A surface that mixes small alanines and exposed aromatic rings with amides and charges of both signs poses an awkward chemical problem: a binder must cover the nonpolar parts without stranding the polar groups between them. Such a surface spanned the helices and strands of the target, a NIPSNAP domain-containing protein from unclassified Acidobacteriota. All structures and effects on binding described here were computed predictions, presumably reasonable but never measured.

The target sequence was: MTRAVLIGMIAATLLPHLSRVVQQPAPAGAVYVAYYWRAKPGQLDAYNEYIRMVAVPIDEDARKAGVFEEVRTVTPGPGIAADWTHLRIFRLKEGLKDAAAAQSLSAGLDAATARIVPDEAQRKANTARASGLRDFVRQETWIELR

The starting minibinder, of 85 residues, was: MKLSKKEEAKKLLEDLQKNPSKYSEHAYNVGAAIGQFALGDDDDKSAAKESIKSFKKNFPDEFKEVVEFFKDSEAVQDFLEEVLS

Co-folded model of the target and the binder:
Amino acid sequence: MTRAVLIGMIAATLLPHLSRVVQQPAPAGAVYVAYYWRAKPGQLDAYNEYIRMVAVPIDEDARKAGVFEEVRTVTPGPGIAADWTHLRIFRLKEGLKDAAAAQSLSAGLDAATARIVPDEAQRKANTARASGLRDFVRQETWIELR
Amino acid sequence: MKLSKKEEAKKLLEDLQKNPSKYSEHAYNVGAAIGQFALGDDDDKSAAKESIKSFKKNFPDEFKEVVEFFKDSEAVQDFLEEVLS
Repeated sequence: MTRAVLIGMIAATLLPHLSRVVQQPAPAGAVYVAYYWRAKPGQLDAYNEYIRMVAVPIDEDARKAGVFEEVRTVTPGPGIAADWTHLRIFRLKEGLKDAAAAQSLSAGLDAATARIVPDEAQRKANTARASGLRDFVRQETWIELR
Repeated sequence: MKLSKKEEAKKLLEDLQKNPSKYSEHAYNVGAAIGQFALGDDDDKSAAKESIKSFKKNFPDEFKEVVEFFKDSEAVQDFLEEVLS
């Protein structure tokens, strides 16, 4: 599971091995978009504060606008070796195609950012601040198995 | 041997998957949208166009950096021109 727009549906690959003549595939479940981030050395607390103070207000605006239903931010559990420090998971409304989900989320988050931080110079400053706190690791799209 | 634009888009999507750390978040998102625009159905193409247009509108300096990042990809430049036309 790797890229938002071209990740194949796992359930679709299982269906050809069963009796297919009289059955239709089950409707796709919820689609999730997951962003993996790695805080730079020494920046864990500052990145946590950035998420709380900058990202969460934008997330709430996007959620209220209907861009996604839920967001969670998690860290690796004790003893887990990971190349990331923060995983941010967005659950999207049912019915979205998995191929379009990440782009729909991206567009909605951009719009929410522009509403919450209407000043372009401040948006640029926030982007620069985030770049100093963490690195992008990867993005994935997940399909709920029903 | 020259690859078609669609083959270049497939190659890009494979590179995003295999080497995501090569890309900034913005370069990754634009690259994924280009692949979706090049290879997807009409709904996928529409979502990709909206994503790229919104990004350019709201983050114009970051958009310029992404265009510079992809400067040596004729396919990406051609798709961006098509998307933004």

In the starting model, the binder's second helix laid Glu25 and Tyr28 against the target's strands, while its third and fourth helices met the target's helices. A script chose the mutations, and each variant was made from the best design so far, called the parent.

Mutating Gln17 to Leu gave a predicted association looser than the parent's. In the binder's first helix, Gln17 had rested against target Arg3. Leucine may have been a poor neighbour for that charged group, but the variant could not be placed reliably enough to tell.

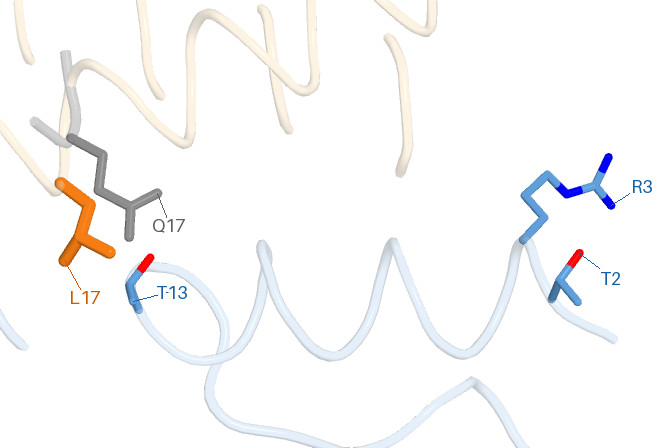
Gln17 to Leu, with the old side chain in gray, the new one in orange, and target Thr2, Arg3 and Thr13 in blue. In every panel, a dashed line is a polar contact in that particular model; the discussion ignores those that don't recur across predictions.

Judged against the parent, Gln17 to Leu combined with Tyr28 to Asn and Gln36 to Met diminished predicted binding. No dependable arrangement emerged. Asparagine removed the ring that had lain on target Phe136 and Gln139, although the leucine had already been unfavorable alone.

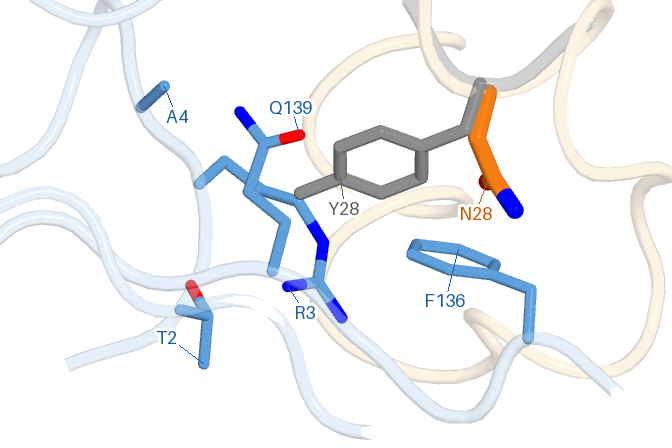
Tyr28 to Asn, overlaid on the parent's pose, with target Arg3, Phe136 and Gln139.

In the variant carrying Tyr28 to Gln, Asp61 to Pro and Glu62 to Asp, modelled recognition of the target was poorer. It gave up the same ring and the charge paired with target Lys124, and shortened the side chain touching target Thr127. Its position was uncertain, and these effects could not be separated.

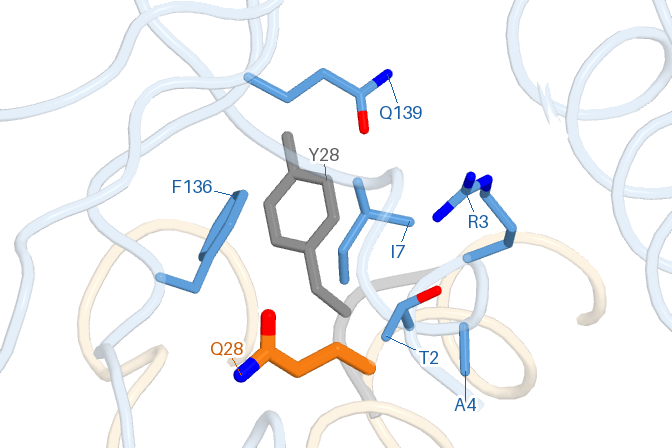
Tyr28 to Gln, with target Arg3, Ile7, Phe136 and Gln139.

When Gln17 to Ile, Glu25 to Ala and Ser54 to Asp were introduced, binding was predicted to weaken. The complex was poorly defined. Glu25 had lain against target Trp37 and Phe136 and formed a salt bridge with Arg134, which alanine could not do. Binder position 54 also lay near target Asp110, so repulsion may have contributed.

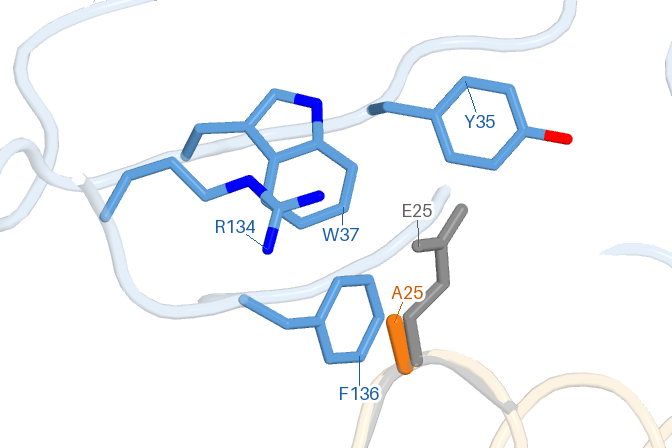
Glu25 to Ala, overlaid on the parent's pose, with target Tyr35, Trp37, Arg134 and Phe136.

Changing Ser51 to Pro gave an expected hold looser than the parent's. This third-helix serine had hydrogen-bonded to target Gln103. Proline lacks the hydroxyl and disrupts helical backbone bonding, either of which might explain why no convincing complex was found.

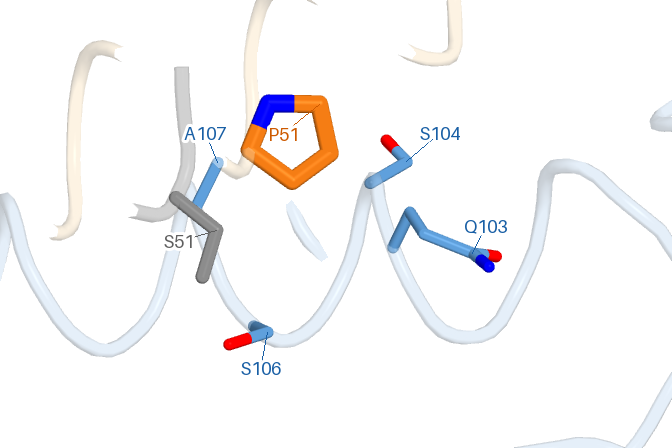
Ser51 to Pro, with target Gln103, Ser104, Ser106 and Ala107.

Compared with the parent, Ala32 to Gln conferred greatly improved predicted binding. From the second helix, alanine had only grazed target Gln103, whereas glutamine hydrogen-bonded to both Gln103 and Gln139, linking a target helix to a strand. Its reach and an amide able to donate and accept probably suited this gap. Binder Asn29 also gained hydrogen bonds to target Tyr35 and Gln139, and binder Ala33 settled against Gln103. This variant became the parent.

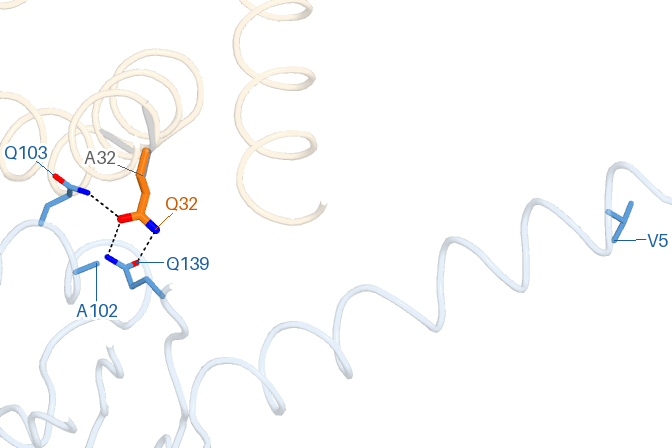
Ala32 to Gln, with target Ala102, Gln103 and Gln139.

In the Gln36 to Ser variant, computed recognition of the target was essentially intact. The second-helix glutamine had hydrogen-bonded to the backbone of target Ala99, while serine only brushed Ala99 and Gln103. That bond apparently contributed little, and the parent was retained.

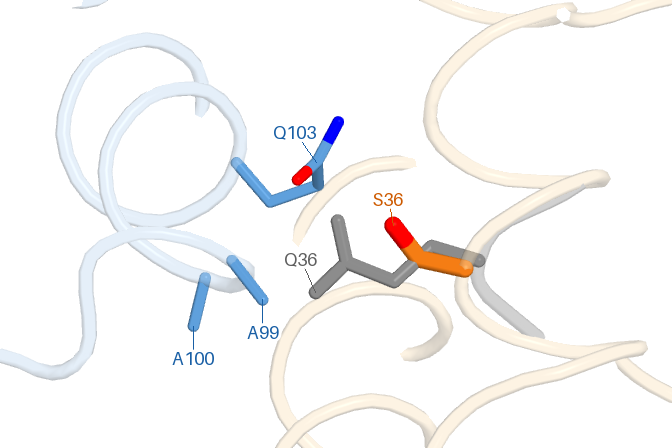
Gln36 to Ser, with target Ala99, Ala100 and Gln103.

When Gln36 to Leu was introduced, binding was predicted to improve. Leucine exchanged the same hydrogen bond for packing against target Ala99, Ala100 and Gln103. The alanine methyl groups offered a small hydrophobic patch, which a branched hydrocarbon probably covered better than either polar residue had. Leu36 was carried forward with Gln32.

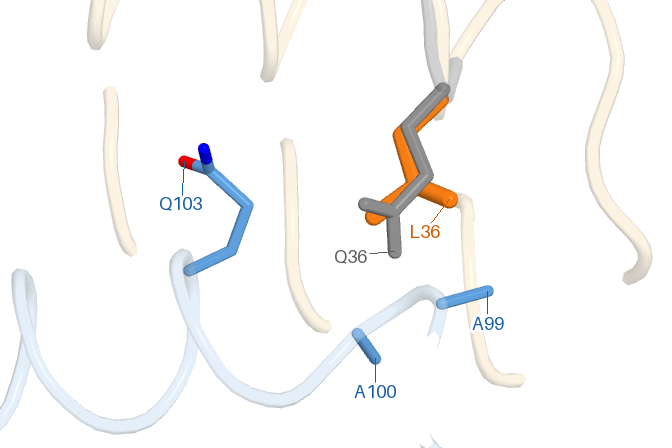
Gln36 to Leu, with target Ala99, Ala100 and Gln103.

Mutating Asn29 to Ile made the predicted association far looser. This second-helix asparagine had hydrogen-bonded to target Gln139 and, through its own backbone, to target Gln103. Isoleucine replaced the amide with branched nonpolar bulk, plausibly disturbing that network, though the model offered no trustworthy geometry to confirm it.

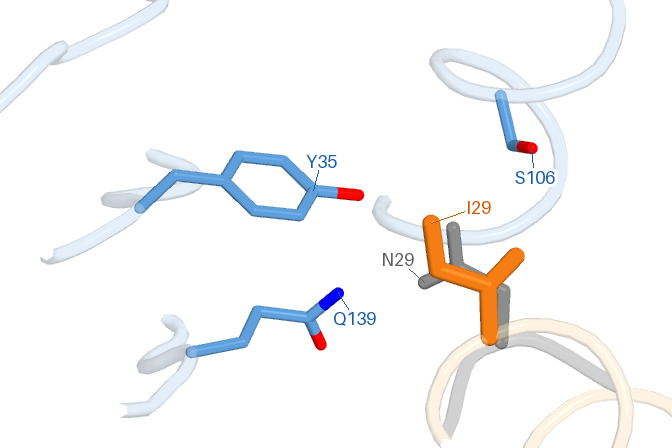
Asn29 to Ile, overlaid on the parent's pose, with target Tyr35, Ser106 and Gln139.

Judged against the parent, Phe59 to Tyr diminished computed binding. From a binder loop, phenylalanine had nestled against target Asp110, Thr113 and Arg123; tyrosine kept only Asp110. The added hydroxyl seemed to fit poorly, and a new hydrogen bond from binder Ser54 to target Asp110 did not compensate.

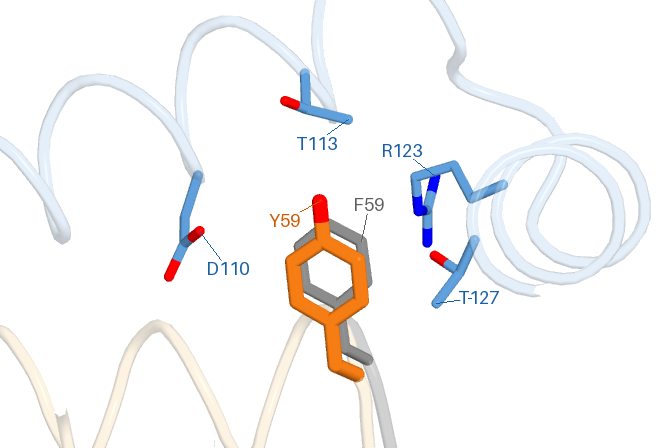
Phe59 to Tyr, with target Asp110, Thr113, Arg123 and Thr127.

In the Asn58 to Asp variant, predicted recognition was much poorer. This third-helix position kept its backbone hydrogen bond to target Arg123 and added contact with Ala114, and binder Glu62 gained a hydrogen bond to target Thr127. Binder Gln32, however, lost its bond to target Gln103. That loss, or a new negative charge near target Asp110, may have outweighed the gains.

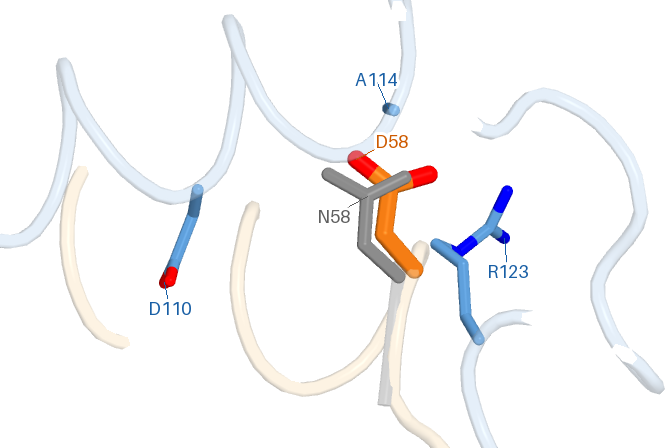
Asn58 to Asp, with target Asp110, Ala114 and Arg123.

When Tyr28 to Phe, Gln32 to Ala and Ser51 to Val were introduced together, binding was expected to weaken sharply. The binder found no reliable placement, having lost two side chains that hydrogen-bonded to target Gln103, one of which also reached Gln139. Reversing the earlier gain at position 32 was a likely cause, but the other mutations may have shared in it.

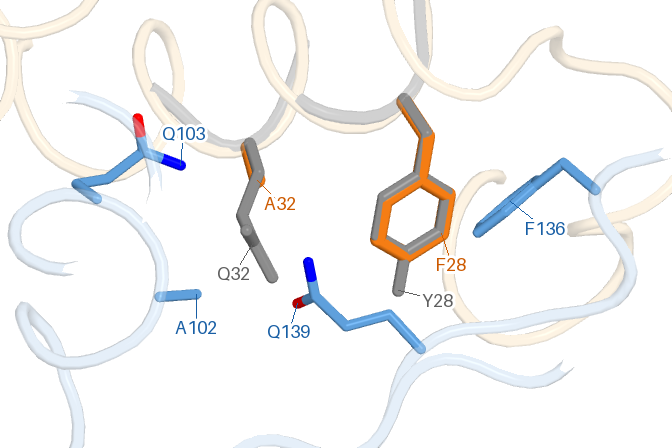
Tyr28 to Phe and Gln32 to Ala, overlaid on the parent's pose, with target Gln103, Phe136 and Gln139.

Changing Glu62 to Tyr left the modelled association looser than the parent's. In the fourth helix, tyrosine preserved glutamate's contact with target Thr127, added one with Lys124 and hydrogen-bonded to the backbone of Ala128. These richer contacts did not explain the decline.

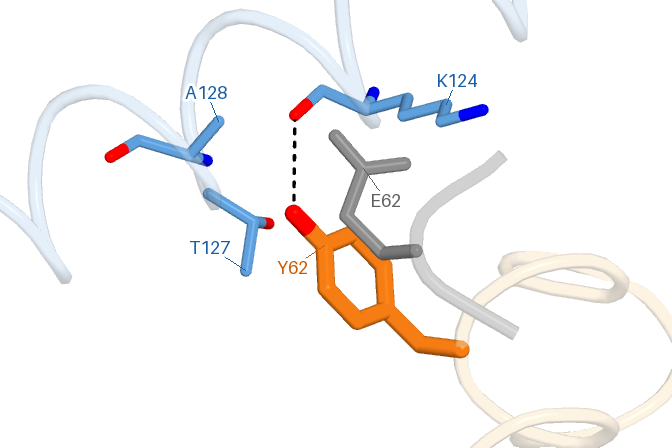
Glu62 to Tyr, with target Lys124, Thr127 and Ala128.

Relative to the parent, Tyr23 to Ile greatly diminished predicted binding. This loop tyrosine had scarcely reached target Phe136. Isoleucine instead met target Leu6, the binder shifted, and its Pro20 lost contact with target Arg138. Tyrosine may therefore have mattered more for shaping the loop than for touching the target.

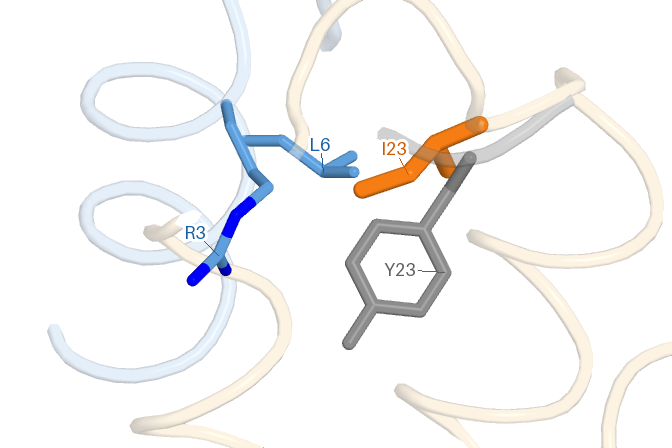
Tyr23 to Ile, with the parent overlaid on the new pose, beside target Arg3 and Leu6.

In the Pro20 to Tyr variant, modelled recognition was poorer. Tyrosine retained proline's contact with target Arg138 and extended to Val137, so lost packing was no explanation. Proline's rigidity may have helped organize this binder loop.

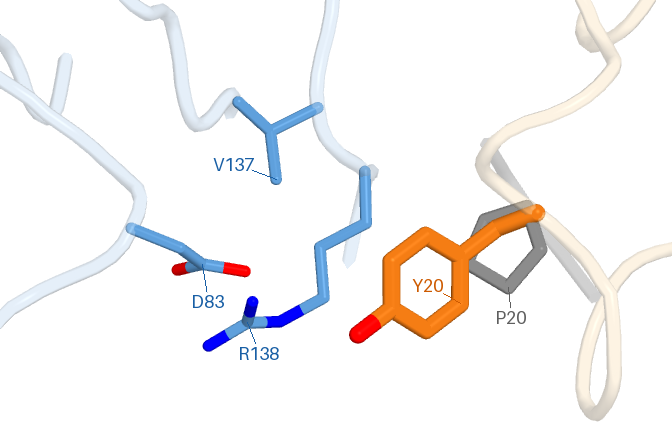
Pro20 to Tyr, with target Asp83, Val137 and Arg138.

When Gly35 to Ala, Glu50 to Asp and Glu65 to Asp were introduced, binding was predicted to improve. Of these residues, in the second, third and fourth helices respectively, only Glu50 had skimmed the target, at Ala107, and none of the replacements made lasting contact. Alanine might have steadied its helix better than glycine, but the contacts offered no explanation and no single mutation could be credited. All three passed into the new parent.

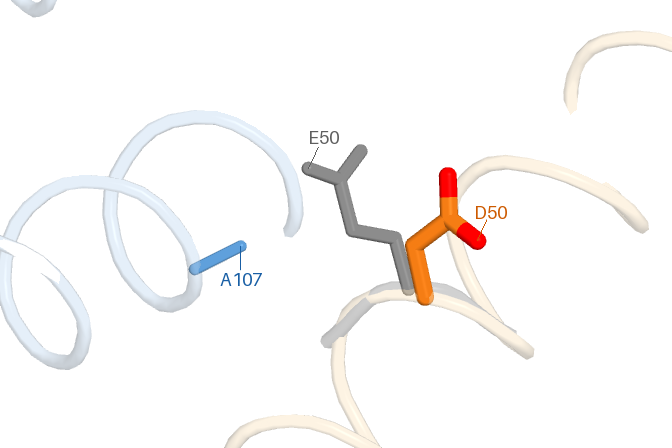
Glu50 to Asp, with target Ala107.

Mutating Asn58 to Arg gave predicted binding practically indistinguishable from the parent's. The backbone hydrogen bond to target Arg123 persisted, and the longer side chain lay across target Asp110, Ala111 and Ala114. A positive charge was thus tolerated where a negative one had been costly, but it brought no evident benefit and was not kept.

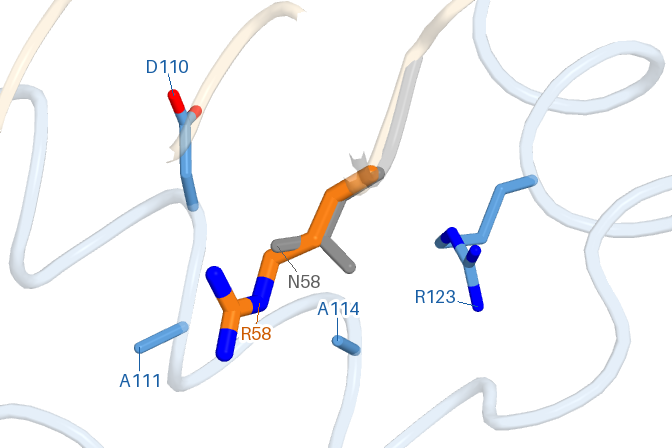
Asn58 to Arg, with target Asp110, Ala111, Ala114 and Arg123.

Judged against the parent, Pro20 to Ile, Ala33 to Glu and Asp44 to Tyr together greatly diminished expected binding. They replaced the proline against target Arg138, put a larger, charged group beside target Gln103, and removed a carboxylate paired with target Lys97. Any of these could have been responsible, and the complex was too uncertain to distinguish them.

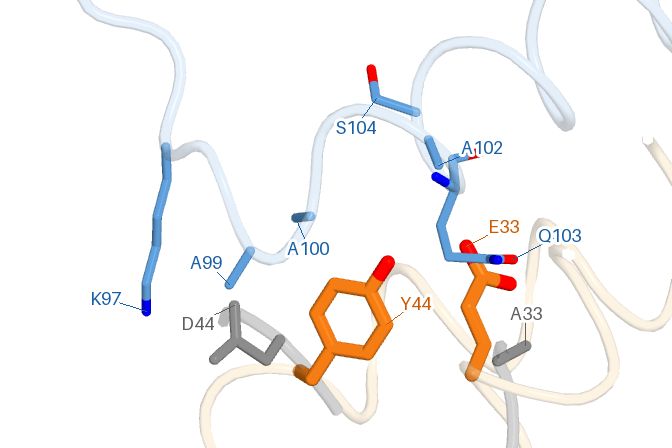
Asp44 to Tyr and Ala33 to Glu, overlaid on the parent's pose, with target Lys97, Ala100 and Gln103.

The best design therefore carried Ala32 to Gln, Gly35 to Ala, Gln36 to Leu, Glu50 to Asp and Glu65 to Asp. It was predicted to bind far better than the starting design, through a confidently modelled interface.

Its sequence was: MKLSKKEEAKKLLEDLQKNPSKYSEHAYNVGQAIALFALGDDDDKSAAKDSIKSFKKNFPDEFKDVVEFFKDSEAVQDFLEEVLS

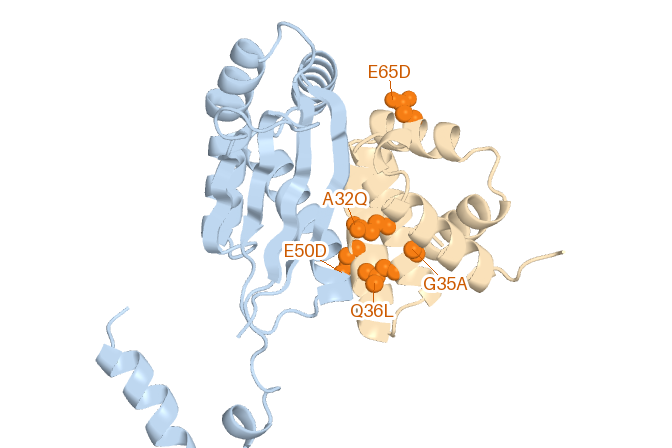
The whole final complex, with the target in pale blue, the binder in pale orange, and side chains that differ from the start as orange spheres.

Overall, the predictions favored a binder whose second helix matched the target's chemistry patch by patch: a long amide at position 32 to bridge target Gln103 and Gln139, and a hydrophobic side chain at 36 to cover target Ala99 and Ala100. Nearby, they preferred Asn29 to isoleucine and Ser51 to proline. Binder Glu25 and Tyr28 covered the aromatic residues of the target's strands, and acidic side chains met its positive charges, with Glu25 at Arg134, Asp41 and Asp44 at Lys97, and Asp61 at Lys124, although none of these was tested alone.

Elsewhere on the binder, the predictions favored phenylalanine at 59, glutamate at 62, and proline and tyrosine at loop positions 20 and 23. They argued against an acidic residue at 58, against stripping polar partners from target Gln103 and Gln139, and against enlarging peripheral side chains merely to add contacts.